# Nanobody mutations against a Microbacterium PqqD family protein

The target was a PqqD family protein from an unclassified Microbacterium, and the sequence used may represent one domain of it. The site comprised two helical stretches, an adjacent strand and nearby loops.

Target sequence: MTAGFRVTDRVGVIDEGEVLYAATLPRGPIVVLEGTAALVWREACSGPADTLVERITPLVDAGSIDIAGSVTTFMEDLVARGLLERT

Starting nanobody (VHH): QVQLVESGGGLVQAGDSLTLSCAASGRTLFITVMGWFRQHPGKEREFVASINGVSRKQYYADSVKGRFTISRDDVKNMVYLQMNSLKPEDTAVYYCAASNYPVSSIREDDFDYWGQGTQVTVSS

Here is the predicted structure of the unmutated complex.
Amino acid sequence: MTAGFRVTDRVGVIDEGEVLYAATLPRGPIVVLEGTAALVWREACSGPADTLVERITPLVDAGSIDIAGSVTTFMEDLVARGLLERT
Amino acid sequence: QVQLVESGGGLVQAGDSLTLSCAASGRTLFITVMGWFRQHPGKEREFVASINGVSRKQYYADSVKGRFTISRDDVKNMVYLQMNSLKPEDTAVYYCAASNYPVSSIREDDFDYWGQGTQVTVSS
């Protein structure tokens, strides 16, 4: 099985396209993911972790920004918050 | 991994105007909200203003509405606070803050990154 990410049990997600809302139920704080953050969440949950950066790179206009480092830190934070977990 | 650097603070007279600037650098790809908080001597930090770079919505504390204006330059990764009609009560250290996950755009706990602060002093 290819390593990836999935939404943690007891996390509610409302995906409205441009904006994604996620929270640990029943009373966790609501996290609001907009723009690139929502895009990366969706790609992380729908494909292998080891291709995530390659799949994101053509979808964002980041110029010289360190996309790989930014995505890594972002995913680590979502896992640390208990919103996503590694599979 | 994100650095925020404030500038533009100083000593001014009541009724004067002042513009604060904040430059963001580093891993800024996911920053959605940038804003300003301030801390009066001996008090907790309080919200001043914020702006969401995706929705472009602006938020202000009641105490500054009509006098302060926040704006953002996404090309330069800058946020600005224009402070007009300054009062001695505005004297504080002003901190730039930024958030990847704006649970709210006004709560201190929802901001992930912080600058070191710039002093604004408004004399009578």

All structures and binding outcomes here were predicted rather than measured, and may be mistaken. Numbering is sequential along each chain, not by an antibody scheme. Mutations always refer to the nanobody, and each trial was built on and compared with the best design so far.

## Trial 1: R27E, F30Y

The CDR1 pair R27E and F30Y ranked worse than the start and was dropped. It reversed a charge and added a hydroxyl, but neither design had a reliable pose, so contacts could not explain the result.

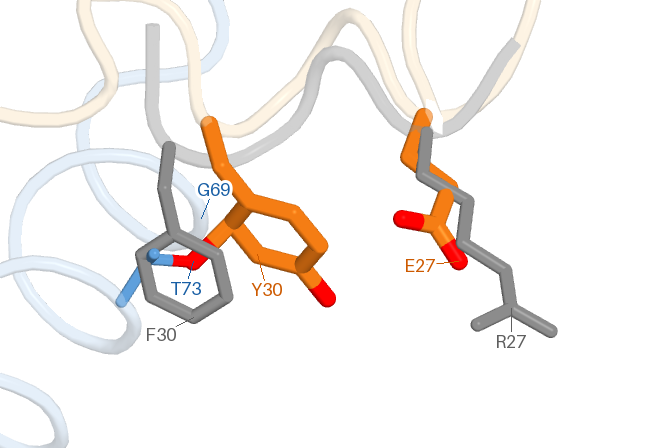
F30Y and R27E near target G69 and T73, with the earlier binder overlaid on the new pose (old side chains gray, new orange, target residues blue). The close-ups each come from a single predicted structure, whose polar contacts are dashed; the description keeps to bonds found in a majority of the models.

## Trial 2: T32N, N100Y, D110M

With T32N, N100Y and D110M, the design ranked far better, and all three were kept. A credible pose emerged, with N32 in CDR1 hydrogen-bonding to target E34 and Y100 in CDR3 resting against target F74 and D77. An amide suits a carboxylate, and an aromatic ring suits phenylalanine. M110, also in CDR3, had no lasting target contact. The individual contributions were not separated.

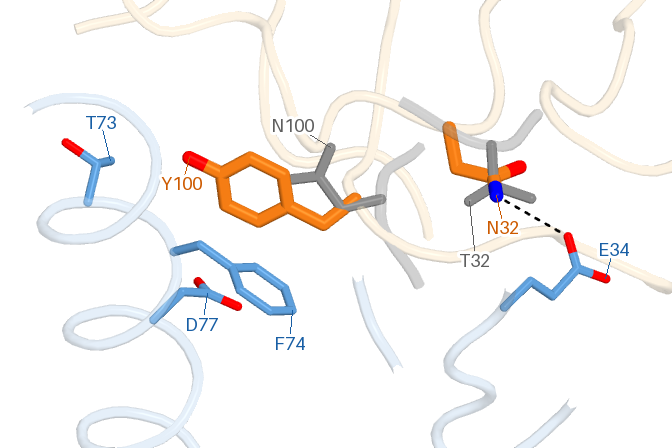
N100Y and T32N with target E34, T73, F74 and D77.

## Trial 3: F30L, D112N

F30L with D112N ranked better and was carried forward. Leucine preserved phenylalanine's packing against target T36, A37, S70, V71 and F74, though not V40 in this model. In CDR3, D112 had formed a salt bridge with target R81 but lay near the like-charged target D77. N112 gave up the bridge and hydrogen-bonded to D77, plausibly relieving repulsion. Nanobody R27 also gained a salt bridge to target D66, and nanobody Y101 packed against target D77.

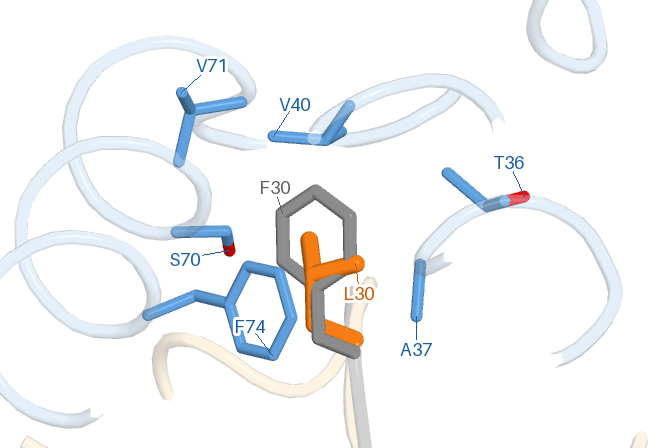
F30L with target T36, A37, V40, S70, V71 and F74.

## Trial 4: T28Q, L30T, S55F

The combination T28Q, L30T and S55F ranked far worse and was discarded. No dependable pose remained. T28 in CDR1 and S55 in CDR2 had only grazed target S70 and E34, respectively. L30 had packed extensively, making its replacement by small, polar threonine the likeliest cause.

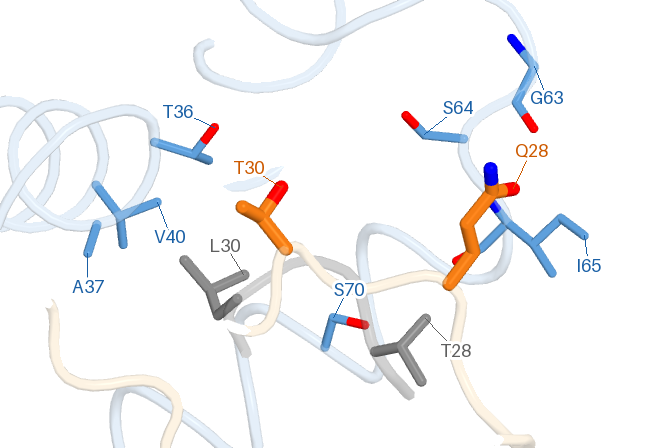
L30T and T28Q, overlaid on the earlier pose, near target T36, A37, V40 and S70.

## Trial 5: V54Q, Y100P

V54Q and Y100P together ranked far worse and were not kept. V54 in CDR2 had leaned on target E34, and Y100 on target F74 and D77, but the variant had no convincing placement. Proline removes the aromatic ring and constrains the backbone, and either effect could have unsettled CDR3.

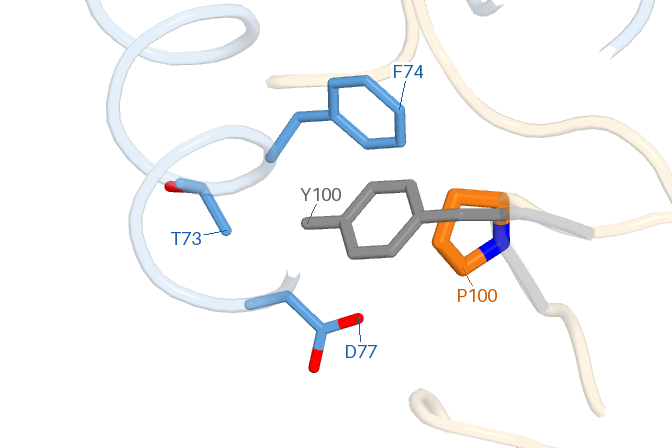
Y100P with target T73, F74 and D77.

## Trial 6: P102A, V103N

Combining P102A and V103N in CDR3 gave a design that ranked better and became the best design so far. A102 retained proline's packing on target V32 and E34 and added a backbone-to-backbone hydrogen bond with V32. Unlike proline, alanine has a backbone NH available to pair with a strand. Whereas V103 had no persistent contact, N103 hydrogen-bonded to the backbone of target I30 and V32 and packed against target V31 and V32. These additions apparently outweighed the loss of nanobody Y101's packing on target D77.

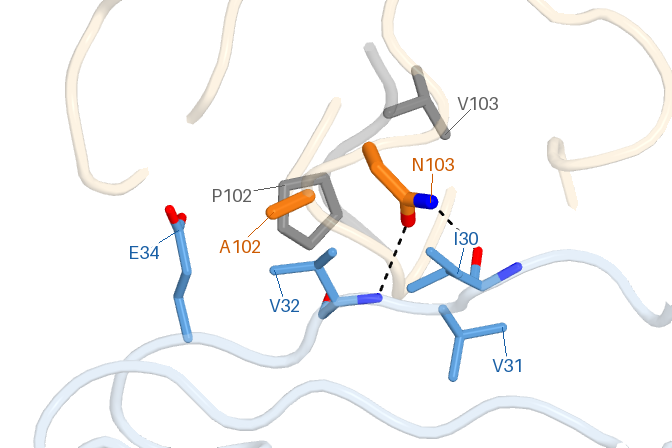
P102A and V103N with target I30, V31, V32 and E34.

## Trial 7: N32L, M110Y

N32L with M110Y ranked worse, so neither was retained. Leucine still touched target E34 but could not reproduce asparagine's hydrogen bond, and nanobody V54 lost its packing there. Y110 hydrogen-bonded to the backbone of target I30, in a region methionine had only brushed. That gain seemingly did not offset the losses around E34.

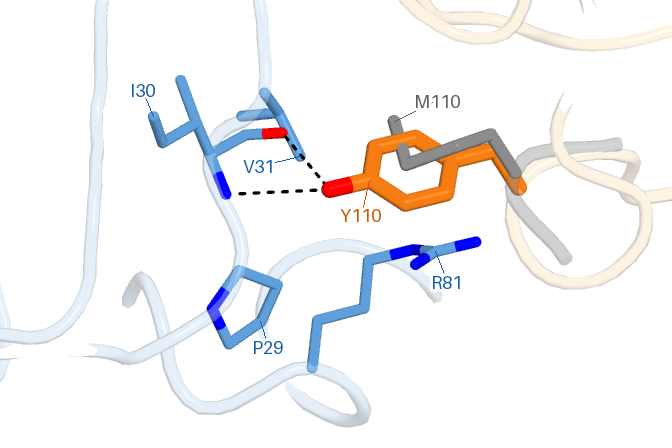
M110Y with target P29, I30, V31 and R81.

## Trial 8: L29N, N103T, Y113A

Introducing L29N, N103T and Y113A left the design ranking far worse, and they were set aside. The pose became uncertain. L29 in CDR1 had packed against target T36, I67 and S70, with a backbone hydrogen bond to S70. Polar asparagine may suit that patch poorly, while threonine may not reach the target backbone as N103 had. Y113 in CDR3 had scarcely met target T73.

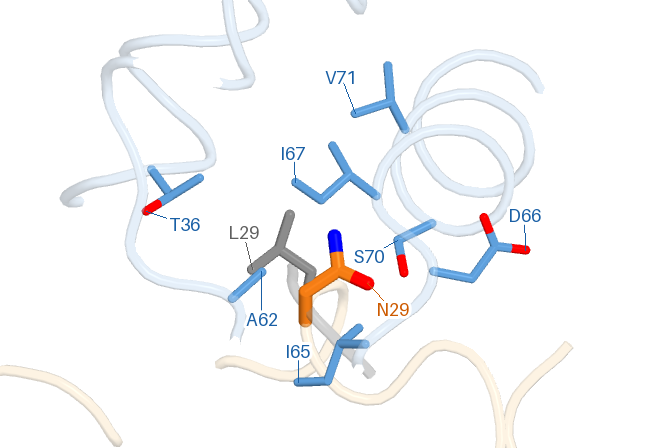
L29N, overlaid on the earlier pose, near target T36, I67 and S70.

## Trial 9: T28I, L29V, L30H

The CDR1 mutations T28I, L29V and L30H ranked far worse and were rejected. I28 remained peripheral. V29 kept target T36 and I67 and reached V60 and I65, but lost its packing and hydrogen bond with target S70. H30 hydrogen-bonded to the S70 backbone but missed target V40, which L30 reached in the best design so far. Nanobody R27 gained a salt bridge to target D61 while losing G69, S70 and its hydrogen bond to T73. The loop appeared to have shifted unfavorably.

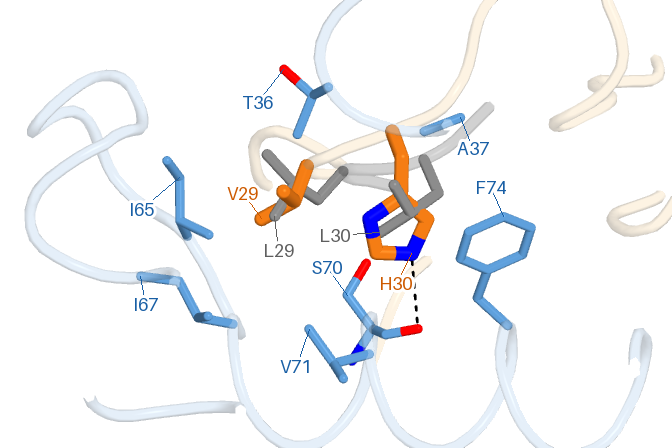
L30H and L29V with target T36, A37, I65, I67, S70, V71 and F74.

## Trial 10: L29E, Y101E

L29E plus Y101E ranked far worse and was abandoned. The variant could not be placed reliably. Y101 in CDR3 had packed against target V31, L33, L78 and R81 and hydrogen-bonded to D77 and R81. Both glutamates put charge where nonpolar packing had been, and E101 might also have been repelled by target D77.

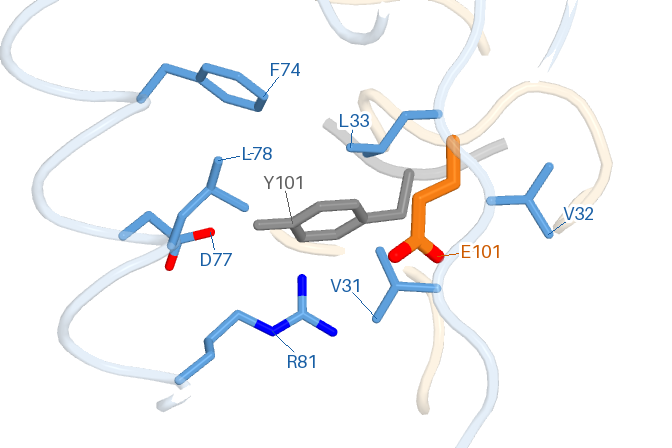
Y101E with target V31, L33, D77, L78 and R81.

## Trial 11: L29A, L30K, A102K

A variant carrying L29A, L30K and A102K ranked far worse and went no further. Its pose was unresolved. Alanine offered little of L29's packing surface, K30 brought charge to a largely nonpolar patch, and K102 may have crowded the backbone pairing with target V32.

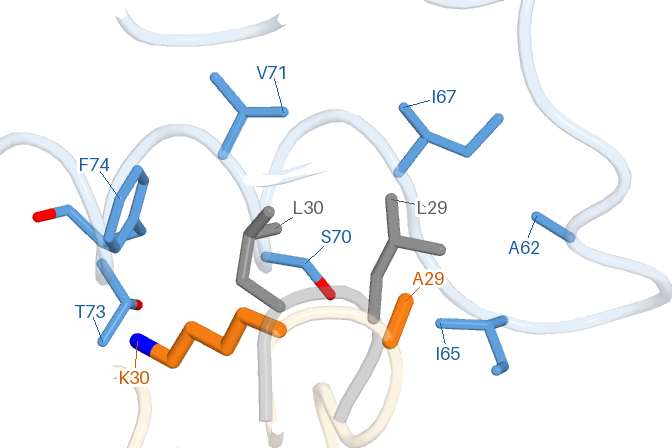
L30K and L29A, overlaid on the earlier pose, near target I67, S70, V71 and F74.

## Trial 12: Y101G, Y113R

Y101G and Y113R ranked far worse and were not adopted. No trustworthy pose was found. Glycine removed both the ring that had packed against target V31, L33 and L78 and the hydroxyl suited to D77 and R81. This probably mattered more than replacing the marginal Y113.

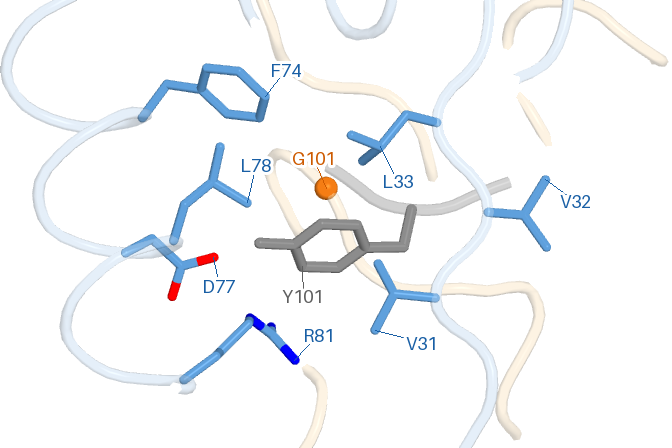
Y101G with target V31, L33, D77, L78 and R81.

## Trial 13: L29I, Y101F, Y113F

The conservative set L29I, Y101F and Y113F ranked worse and was dropped. F101 preserved tyrosine's packing but lost the hydrogen bonds to target D77 and R81, suggesting a role for the hydroxyl. I29 reached target V60, A62 and I65 but lost T36 and the hydrogen bond to S70, while nanobody L30 lost target S70 and V71. F113's new packing on target T73 apparently did not compensate.

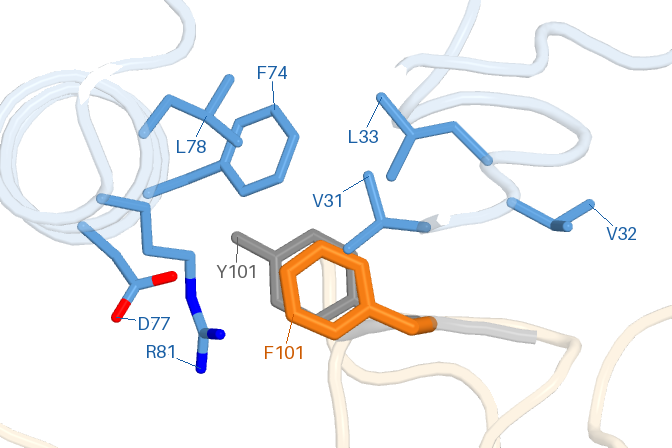
Y101F with target V31, L33, D77, L78 and R81.

## Trial 14: L29F, Y113R

Pairing L29F with Y113R ranked worse, leaving the best design so far unchanged. F29 kept leucine's packing partners and added target V60 and S64, but the hydrogen bond to target S70 disappeared, as did nanobody L30's contact with target V71. R113 made no stable contact. Elsewhere, nanobody R27 and Y101 gained packing on target D66 and D77, respectively, and nanobody D109 gained a backbone hydrogen bond to target R81. The larger ring may have displaced CDR1.

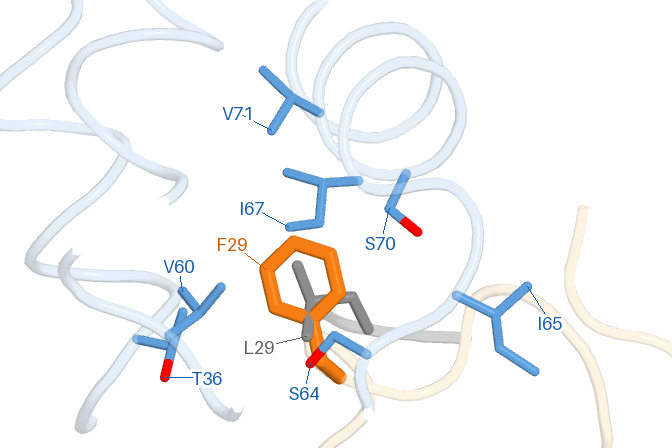
L29F with target T36, V60, S64, I67, S70 and V71.

## Trial 15: N32I, Y100G

With N32I and Y100G, the design ranked far worse, and both were discarded. Its placement was unreliable. Isoleucine's side chain cannot hydrogen-bond to target E34, and glycine has no ring to lay against target F74, so either loss may have contributed.

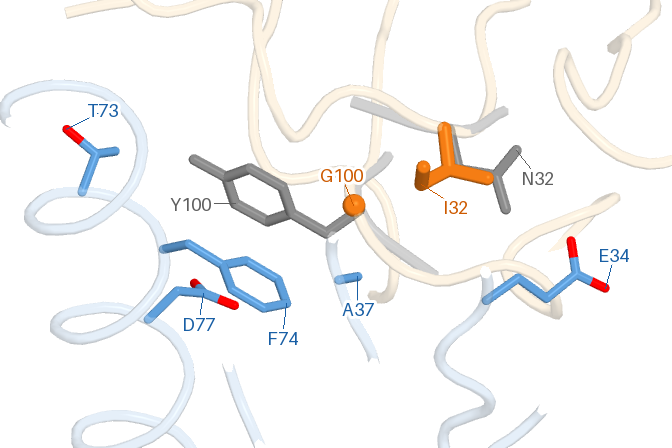
Y100G and N32I with target E34, T73, F74 and D77.

## Trial 16: L30Y, Y101G, A102W

L30Y, Y101G and A102W ranked far worse as a group and were not kept. The model gave no credible pose. Besides the loss of Y101's packing and hydrogen bonds, tyrosine may have overfilled L30's patch, and tryptophan may have obstructed the pairing with target V32.

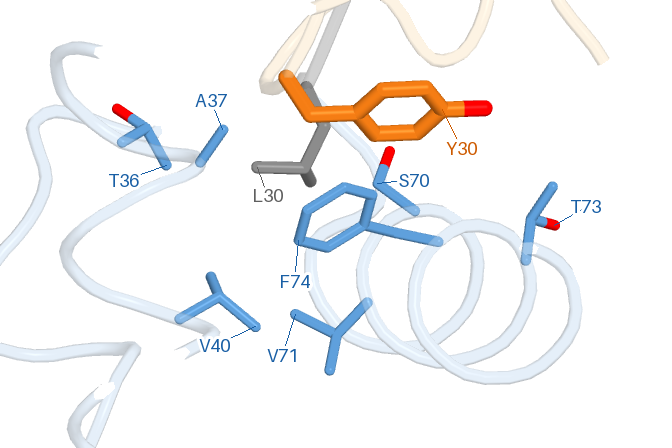
L30Y with target T36, A37, V40, S70, V71 and F74.

## The best design

The best design overall came from trial 6 and carried F30L, T32N, N100Y, P102A, V103N, D110M and D112N. It ranked far better than the start and had a confidently predicted interface.

Final sequence: QVQLVESGGGLVQAGDSLTLSCAASGRTLLINVMGWFRQHPGKEREFVASINGVSRKQYYADSVKGRFTISRDDVKNMVYLQMNSLKPEDTAVYYCAASYYANSSIREDMFNYWGQGTQVTVSS

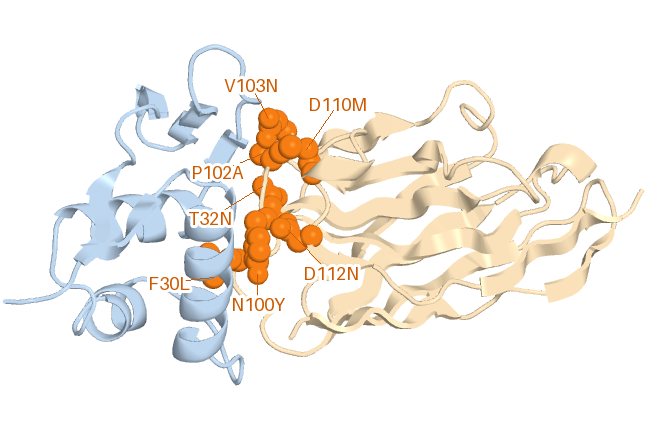
The final complex, with the target pale blue, the binder pale orange and side chains differing from the start as orange spheres.

## What the target wants from a binder

Because mutations were always tested in groups, preferences at single positions are inferred. Along the target's helices and adjoining loop, the predictions favor leucines at nanobody positions 29 and 30, covering target T36, A37, V40, I67, S70, V71 and F74. They also favor tyrosine at 100 against target F74, and at 101, where the ring meets target V31, L33 and L78 and the hydroxyl can engage D77 and R81.

Along the target strand, they favor a small residue with a free backbone NH at 102 and asparagine at 103. Neutral hydrogen-bond donors suit the acidic residues, with nanobody N32 and N52 at target E34 and nanobody N112 at target D77. Nanobody Q1 and R27 add hydrogen bonds to target T73, and nanobody V54 packs on target E34.

The predictions disfavor small, polar or charged replacements for the leucines, loss of either tyrosine ring, nonpolar residues at 32, bulk at 102 and negative charge near target D77. Even nonpolar replacements at 29 came with loss of the hydrogen bond to target S70, and their extra packing did not bring a better rank.